# Nanobody substitutions against Clonorchis sinensis phospholipase A2

The target, phospholipase A2 from Clonorchis sinensis: MKMPNTNYCGPNLPGEFDKPLGSDQQTDSCCFDHDSCPYNIYSGETKYGLTNTMKVTMSWCACDQAFCGCLKLVGTTASNVVGMLFFSIYQPYCFDFLDWTVMQAVKRSSYSFVTPPTCHEPEPTIMK

The starting binder, a nanobody: QVQLQESGGGLVQAGGSLRLSCAASGYIFFIFYTGWYRQAPGKEREFVAAILRSGSTLYADSVKGRFTISRDNAKNTVYLQMNSLKPEDTAVYYCAALAYGGGPYEYWGQGTQVTVSS

Structure prediction before any mutation:
């Protein structure tokens, strides 16, 4: 299910990036950029030494940080709802690379998003 | 480390135009977005404009229709074209980027003064 007036603010990555932005162009721009993250692990996939057991895509933590920041810059009611749903309700893991030469990663809790919009890095917790 | 250098600030009369540049250098693996912020005397720093990796642009309501952000990837440079300037646009303008380059993700320039006289 996608957020109203957006084409890219949904729980799963689109198969293609050929749709125009929805009528909430600024919020949807943030979602589009997040959906195009260069490093992802799809639900059930094993990649980078991790298996994603979530029902949603696990993204590189830098992409989640940028997404949080982008939603804060937009700063509308709609962008704040997207941020709360993604970070506060879904509370996904993200991953960081430990060793880029062999693309080996470790997962951690993603960012916190609260109203008024602020992006907080969670306390360090290494999960395997 | 990513380094950001602003240029193009100066003194201009109301109704005039300026073009700011933000050149990025150093180890840049990935840029998520680059933007402009400004801080007027006695006020908090505020968001002005940003350009996302996809090329999508965001603007604060106070500058929509007057300012245009753009990017030249070959030069690693982001521009802010400021038209129809008002005295209220007087501020130090900072370039900032969210990027991955072997250090922290947030990078800031030193700022460039823009002064708009009546």
């Amino acid at each position: 299910m996608k957020m109203p007036n957006t084409n890219y603010c949904g729980p799963n990555l689109p198969g293609e990036f050929d749709k125009p932005l929805g009528s909430d162009q600024q919020t949807d721009s943030c979602c589009f950029d997040h959906d195009s993250c260069p490093y992802n692990i799809y639900s059930g996939e094993t990649k980078y030494g991790l298996t994603n057991t979530m029902k949603v895509t696990m993204s590189w933590c830098a992409c989640d940080q940028a997404f949080c920041g982008c939603l804060k810059l937009v700063g509308t009611t709609a962008s704040n709802v997207v941020g709360m749903l993604f970070f506060s309700i879904y509370q996904p893991y993200c991953f960081d690379f430990l060793d880029w030469t062999v693309m080996q990663a470790v997962k951690r809790s993603s960012y916190s998003f609260v109203t008024p919009p602020t992006c907080h890095e969670p306390e360090p917790t290494i999960m395997k | 480390q990513v380094q950001l250098q602003e240029s193009g600030g100066g003194l201009v009369q109301a109704g005039g135009s300026l073009r700011l540049s933000c050149a990025a250098s150093g180890y840049i693996f990935f840029i998520f977005y680059t933007g402009w912020y400004r801080q007027a005397p006695g006020k908090e720093r505020e968001f002005v404009a940003a350009i996302l990796r996809s090329g999508s642009t965001l603007y604060a309501d106070s500058v929509k229709g007057r300012f245009t952000i753009s990017r030249d990837n070959a030069k690693n440079t982001v521009y802010l074209q400021m038209n129809s300037l008002k005295p209220e646009d007087t501020a130090v303008y900072y370039c900032a980027a969210l990027a991955y380059g072997g250090g922290p993700y947030e990078y800031w320039g030193q700022g460039t003064q823009v002064t708009v006289s009546s």

The site is mostly helical. The binder's CDR2 meets target Q26, S29, D33 and S36, while CDR1, CDR3 and the framework cover target A62 to V74 and the loop residues P38, W60 and W100. Numbering is sequential along each chain, not by an antibody scheme. All structures here are models, and every effect on binding is a prediction drawn from them, not a measurement.

Each variant is built on and compared with the incumbent, the best design so far. Substitutions are always in the binder.

1. Binder L52 rests on target S29, D33 and C70, and binder Y100 lies against target W60 and W100, hydrogen-bonding to the latter. Do L to Q at position 52 and Y to F at position 100 push affinity up or down? Down, and far down, in the prediction. No reliable bound arrangement emerges. Glutamine puts a polar group in a packed spot and phenylalanine lacks tyrosine's hydroxyl, so either could be responsible.

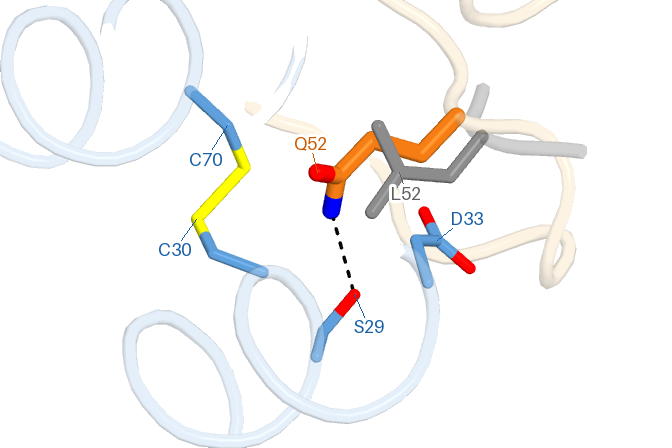
L to Q at position 52 near target S29, C30, D33 and C70, with the old side chain gray, the new one orange and target residues blue. Here and below, any dashes link polar atoms that lie close in one sampled model; some don't hold up in repeat predictions, and the text doesn't count them.

2. Binder Y33 touches target A66 and L73, R53 hydrogen-bonds to target D33 and S36, and L58 covers target Q26, L73 and V74. What would you expect Y to R at position 33, R to K at 53 and L to Y at 58 to do to binding? Probably weaken it greatly. The model cannot place this binder with confidence. A charge beside greasy target L73 is one plausible cause.

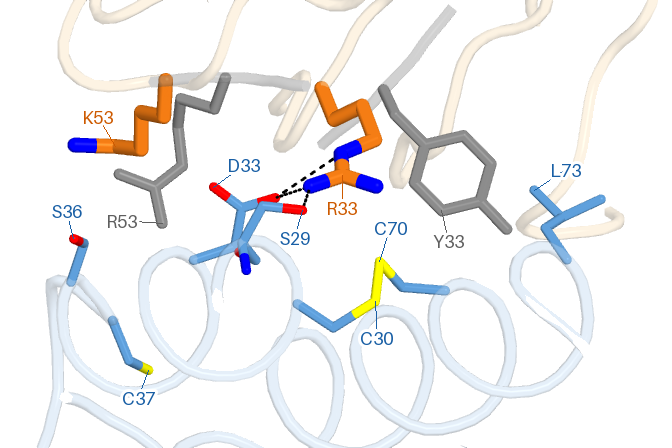
Y to R at position 33 and R to K at 53, near target S29, D33, S36, C70 and L73.

3. Binder F32 sits on target W60, A62, C63 and A66, L52 on target S29, D33 and C70, and Y105 on target A62 and Q65. In what direction, if any, would F to M at position 32, L to K at 52 and Y to M at 105 move binding? Sharply downward, by prediction, with the docking left uncertain. Lysine might pair with target D33, but burying its charge probably costs more.

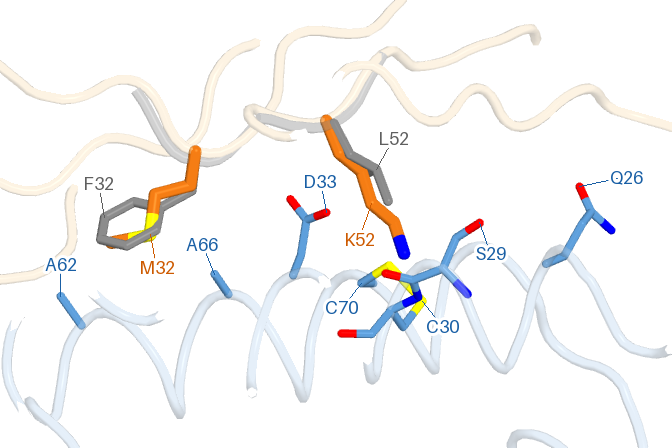
F to M at position 32 and L to K at 52, overlaid on the earlier pose, near target S29, D33, A62, A66 and C70.

4. Binder S54 touches target F32 and hydrogen-bonds to target D33 through both backbone and side chain. Nearby, binder L52 reaches target C70 and binder F32 meets target A62 and A66. Would F to I at position 32, L to N at 52 and S to G at 54 destabilise the complex? Yes, severe destabilisation is predicted, and no dependable pose appears. Losing both serine's hydroxyl and leucine's hydrophobic bulk may undo CDR2's hold.

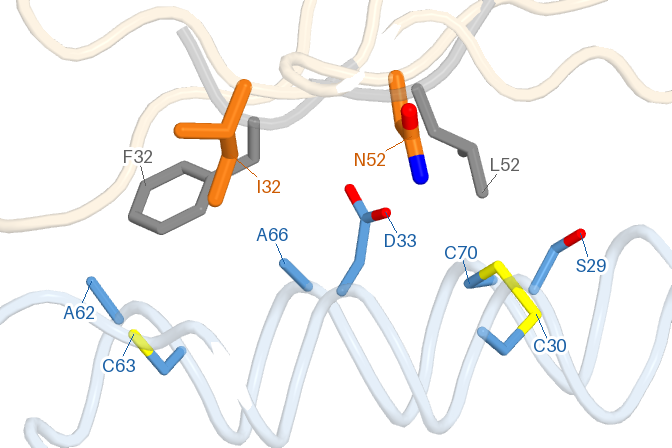
F to I at position 32 and L to N at 52, overlaid on the earlier pose, near target S29, D33, A62, A66 and C70.

5. Binder Y33 and L58 both lean on target L73, and binder L98 on target A66. Are Y to W at position 33, L to R at 58 and L to T at 98 a gain, a loss or a wash? A heavy predicted loss. The binder's placement becomes doubtful. Arginine seems ill suited to target L73 and V74, though the larger ring or the polar threonine could also hurt.

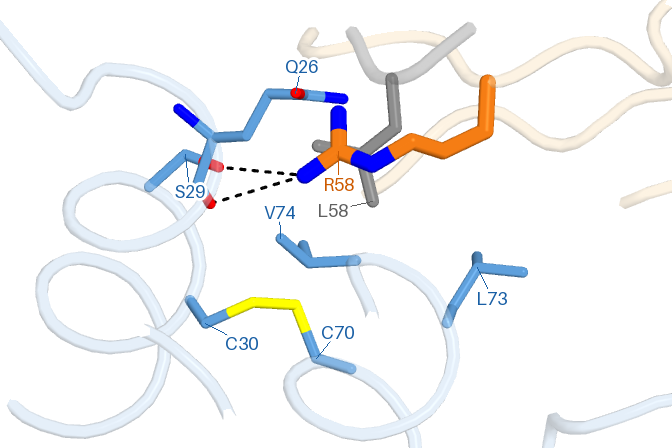
L to R at position 58, near target Q26, C70, L73 and V74.

6. Binder F29 contacts target W60 and W100, while binder F32 and L98 share target A66. If we introduce F to I at position 29, F to Y at 32 and L to F at 98, should the binder improve? No, expect a steep decline. The model yields no trustworthy complex. Two enlarged side chains may crowd each other over the small target alanine.

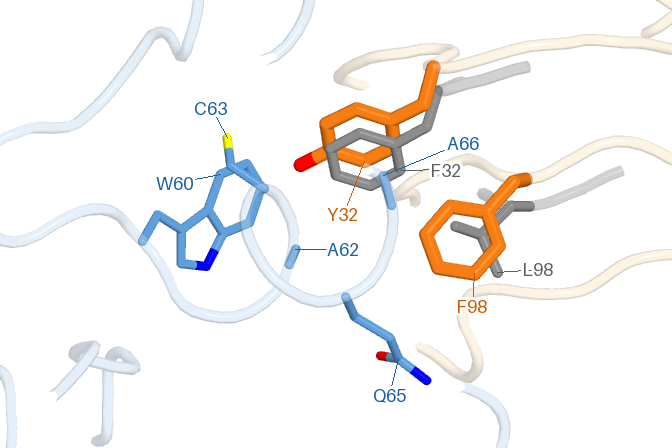
F to Y at position 32 and L to F at 98, near target W60, A62, Q65 and A66.

7. Binder R53 bonds through its side chain to the backbone of target D33 and S36, and Y105 touches target A62 and Q65. Do R to W at position 53 and Y to G at 105 push affinity up or down? Neither, the prediction suggests, so the incumbent stays. W53 keeps only the bond from its own backbone to target D33, and G105 makes no lasting contact. Binder S56 loses its bond to target S29, while binder S54 gains packing on target D33 and binder Y100 on target A62. Both old side chains seem dispensable, unless gains and losses cancel.

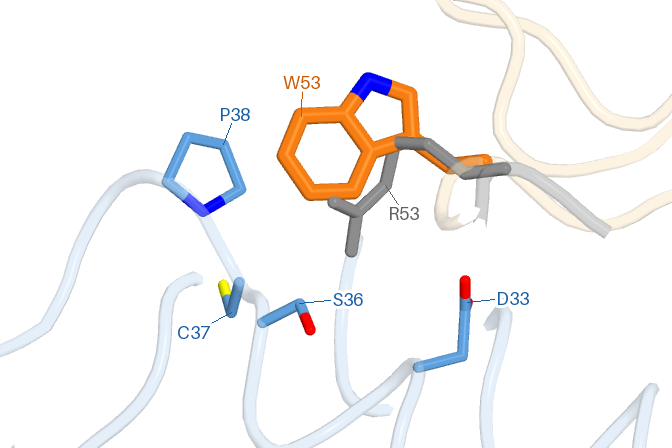
R to W at position 53, near target D33, S36, C37 and P38.

8. Binder F29 meets target W60 and W100, F30 meets target P38 and W60, and Y33 spans target A66 and L73. What should F to Y at position 29, F to L at 30 and Y to L at 33 do to binding strength? Probably weaken it a great deal. Positions 29 and 30 slip off the target, and L33 reaches only target L73. Binder S56 also loses its bond to target S29, and binder L98 its contact with target A66. Losing aromatic packing around target W60 is a likely contributor.

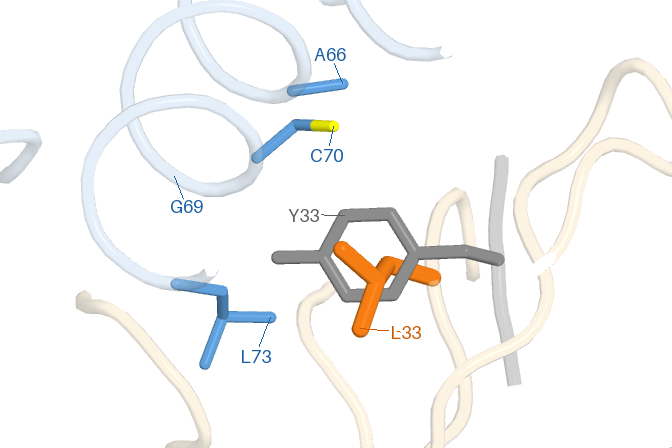
Y to L at position 33, near target A66, G69, C70 and L73.

9. Binder A50 grazes target L73, R53 bonds to target D33 and S36, and Y100 engages target W60 and W100. Which way, if any, would A to G at position 50, R to I at 53 and Y to M at 100 move binding? Far downward, the model predicts, without settling on a pose. Since arginine was replaced harmlessly in variant 7, suspicion falls on the lost tyrosine, although isoleucine or glycine could disturb CDR2.

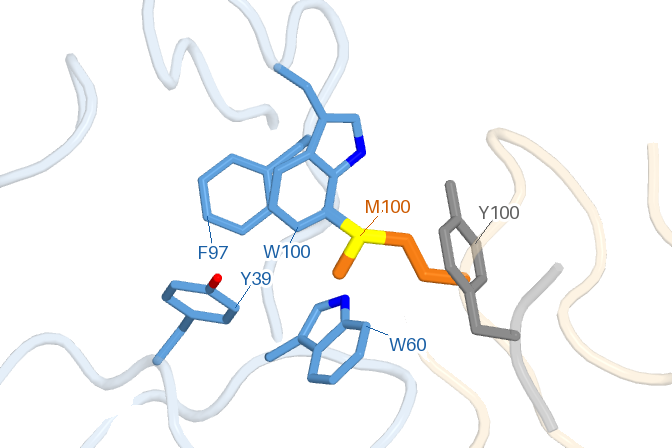
Y to M at position 100, near target Y39, W60, F97 and W100.

10. Binder S54 bonds to target D33, L58 touches target Q26, L73 and V74, and L98 touches target A66. Would S to Y at position 54 and L to V at both 58 and 98 destabilise the complex? Yes, it is likely much less stable. Y54 lies on target F32 and S36, but the bonds to target D33 vanish, including the one from binder R53's backbone. V58 falls short of target Q26, while V98 still meets target A66. The new ring seems poor compensation for those hydrogen bonds.

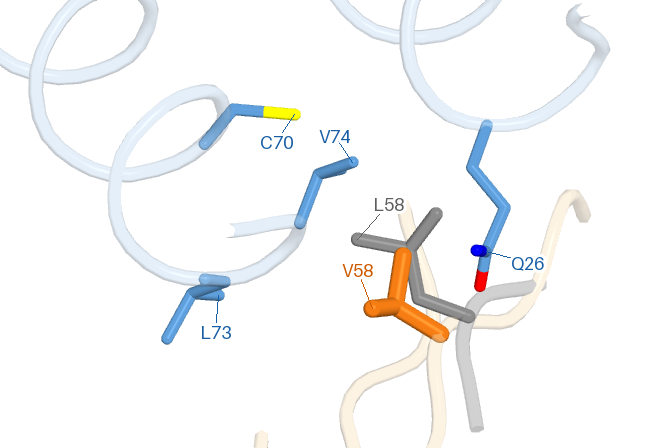
L to V at position 58, near target Q26, C70, L73 and V74.

11. Binder F29 and F30 together cover target P38, W60 and W100, and Y33 covers target A66 and L73. Are F to Q at position 29, F to W at 30 and Y to F at 33 a gain, a loss or a wash? A predicted loss. Q29 only brushes target W100, and F33 keeps target L73 but loses A66. W30 preserves both old contacts, so thinner packing at the other two positions is the likelier cause.

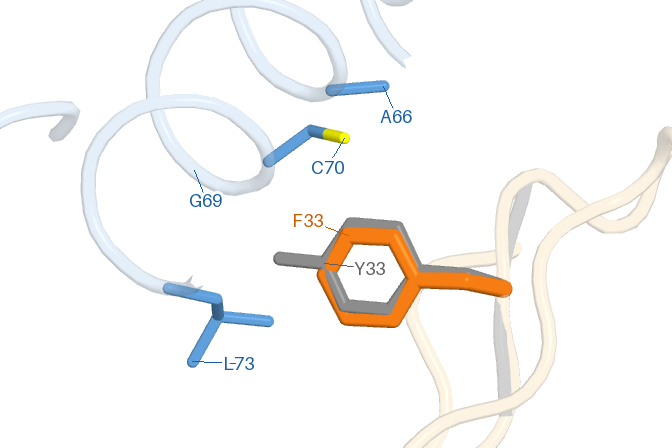
Y to F at position 33, near target A66, G69, C70 and L73.

12. Binder A50 scarcely reaches target L73, and S54 touches target F32 while bonding to target D33. With A to V at position 50 and S to Y at 54, should the binder improve? No, expect a decline. V50 now packs against target L73, and Y54 against target F32 and S36. As in variant 10, however, position 54 gives up its bonds to target D33, which apparently outweighs the added packing.

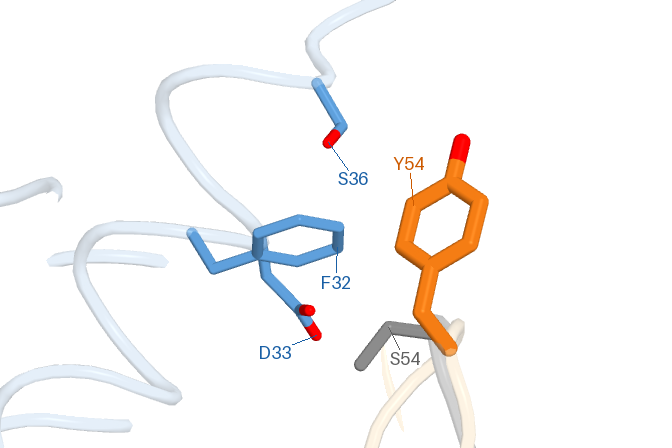
S to Y at position 54, near target F32, D33 and S36.

13. Binder Y33 rests on target A66 and L73, S56 bonds to target S29, and Y100 meets target W60 and W100. Do Y to V at position 33, S to T at 56 and Y to L at 100 push affinity up or down? Well down, as modelled, with no convincing binding mode. Trading two tyrosines for shorter aliphatic side chains probably leaves gaps at both patches.

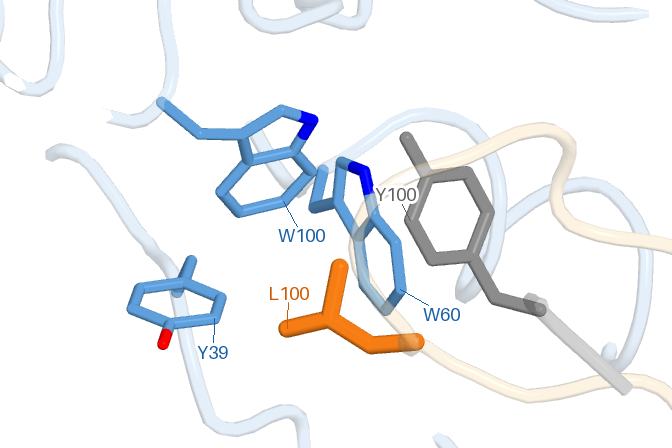
Y to L at position 100, near target Y39, W60 and W100.

14. Binder F32 covers target W60, A62, C63 and A66, and R53 bonds to target D33 and S36. What would F to M at position 32 and R to L at 53 do to binding? Probably weaken it drastically. The model is unsure where the binder sits. Methionine also features in variant 3 and may be too flexible here, but neither variant isolates it.

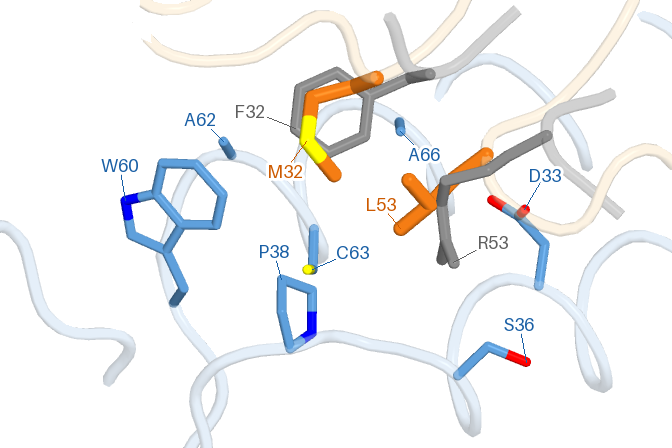
F to M at position 32 and R to L at 53, near target D33, S36, W60, A62 and A66.

15. Binder L52 touches target S29, D33 and C70, R53 bonds to target D33 and S36, and Y105 touches target A62 and Q65. In what direction would L to H at position 52, R to S at 53 and Y to I at 105 move binding? Steeply downward in the prediction, and the pose is unresolved. Another polar replacement for leucine fares badly, suggesting that the spot over target C70 prefers a hydrophobic partner.

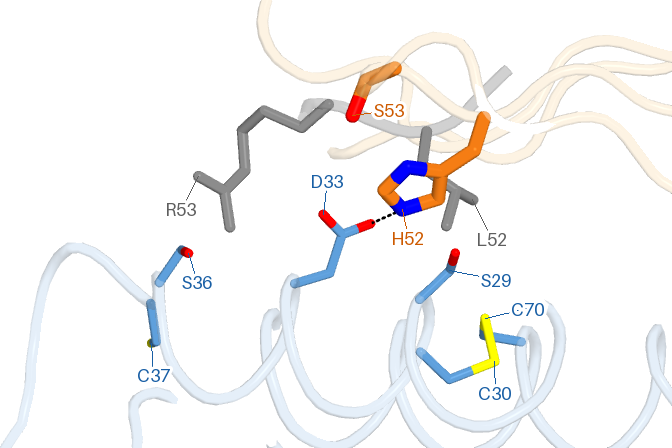
L to H at position 52 and R to S at 53, near target S29, D33, S36 and C70.

16. Binder R53 bonds to target D33 and S36, whereas P104 has no consistent contact. Would R to W at position 53 and P to V at 104 destabilise the complex? No, it is likely stabilised, and both substitutions enter the new incumbent. W53 keeps its backbone bond to target D33 and packs on target S36 and P38, while V104 reaches target A62 and Q65. Binder Y33 gains target G69, S54 adds packing on target D33, and S56 trades its bond to target S29 for packing. Binder F29 loses target W60, and Y105 loses target A62. Tryptophan brought no net gain in variant 7, so valine may be the difference, although that variant also lacked Y105.

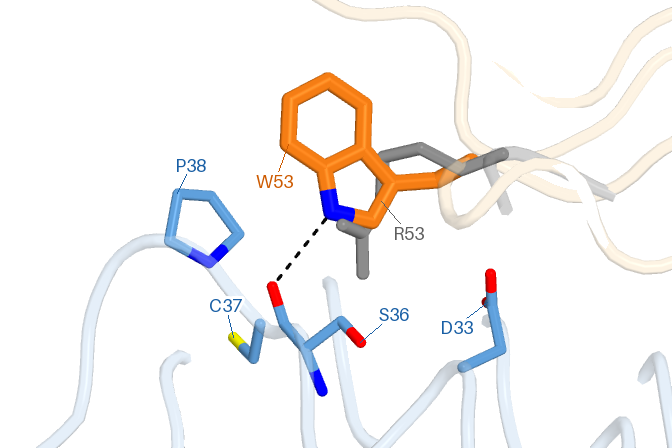
R to W at position 53, near target D33, S36, C37 and P38.

17. Binder I31 makes no stable contact, F32 covers target W60, A62, C63 and A66, and S56 now rests on target S29. Are I to T at position 31, F to L at 32 and S to N at 56 a gain, a loss or a wash? A predicted gain, and all three are carried forward. T31 stays clear of the target, L32 touches only target A62 and A66, and N56 keeps target S29. Binder Y100 loses a contact with target A62. The contacts do not explain the improvement, though leucine may fit the alanines more comfortably.

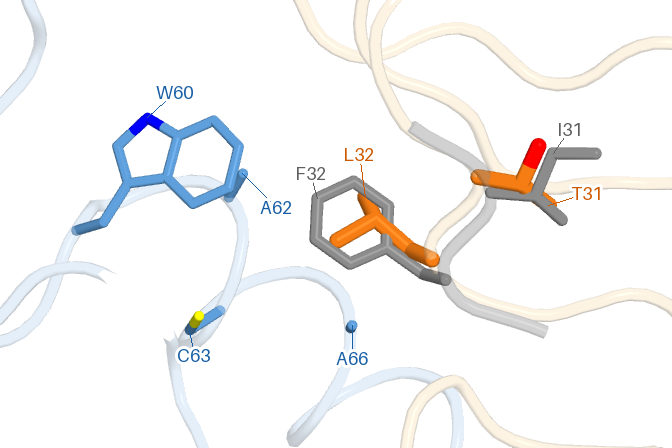
F to L at position 32 and I to T at 31, near target W60, A62, C63 and A66.

18. Binder Y33 covers target A66, G69 and L73, L52 sits on target S29, D33 and C70, and S54 bonds to target D33. If we introduce Y to V at position 33, L to N at 52 and S to M at 54, should the binder improve? No, expect a large decline. No credible complex is modelled, probably because a broad ring, hydrophobic packing and a hydrogen-bonding hydroxyl go at once.

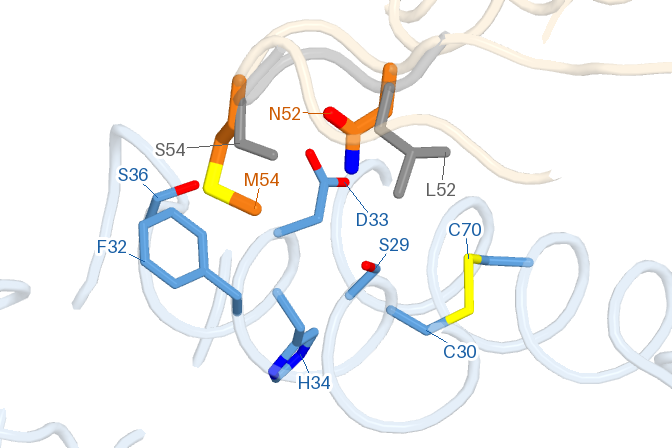
L to N at position 52 and S to M at 54, overlaid on the earlier pose, near target S29, F32, D33, S36 and C70.

The best design is variant 17, which carries T31, L32, W53, N56 and V104. It is predicted to bind far better than the start, with a confidently modelled interface.

Its sequence: QVQLQESGGGLVQAGGSLRLSCAASGYIFFTLYTGWYRQAPGKEREFVAAILWSGNTLYADSVKGRFTISRDNAKNTVYLQMNSLKPEDTAVYYCAALAYGGGVYEYWGQGTQVTVSS

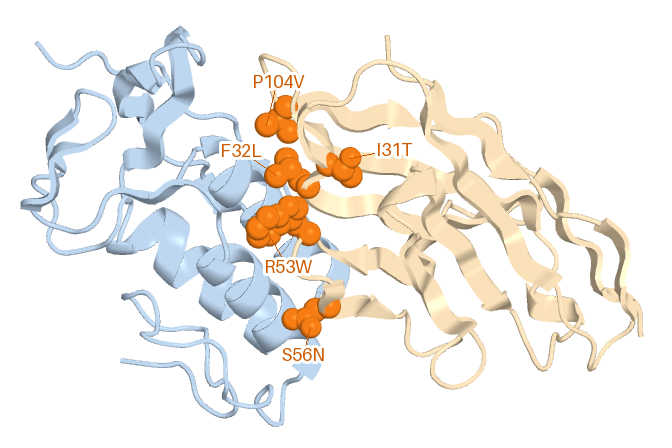
The final complex, with the target pale blue, the binder pale orange and side chains that differ from the start as orange spheres.

What does this target want from a binder? The predictions favor broad hydrophobic coverage around a few hydrogen bonds, though no substitution was tried alone. In CDR2 they favor leucine at 52 over target C70, and a small serine at 54 that bonds to target D33 alongside the backbone of 53. Tryptophan suits position 53, beside target P38, and the backbone of binder Y59 bonds to target Q26.

Binder Y33, Y37, F47 and L58 surround target L73, while aromatic binder F29, F30 and Y100 cover target P38, W60 and W100. Over target A62, Q65 and A66, the predictions favor moderate aliphatic side chains: binder L32, L98 and V104.

They argue against polar or charged residues at 52, bulk at 54, arginine beside target L73, and replacing Y33, L58 or Y100. Positions 31, 56 and 105 appear more forgiving.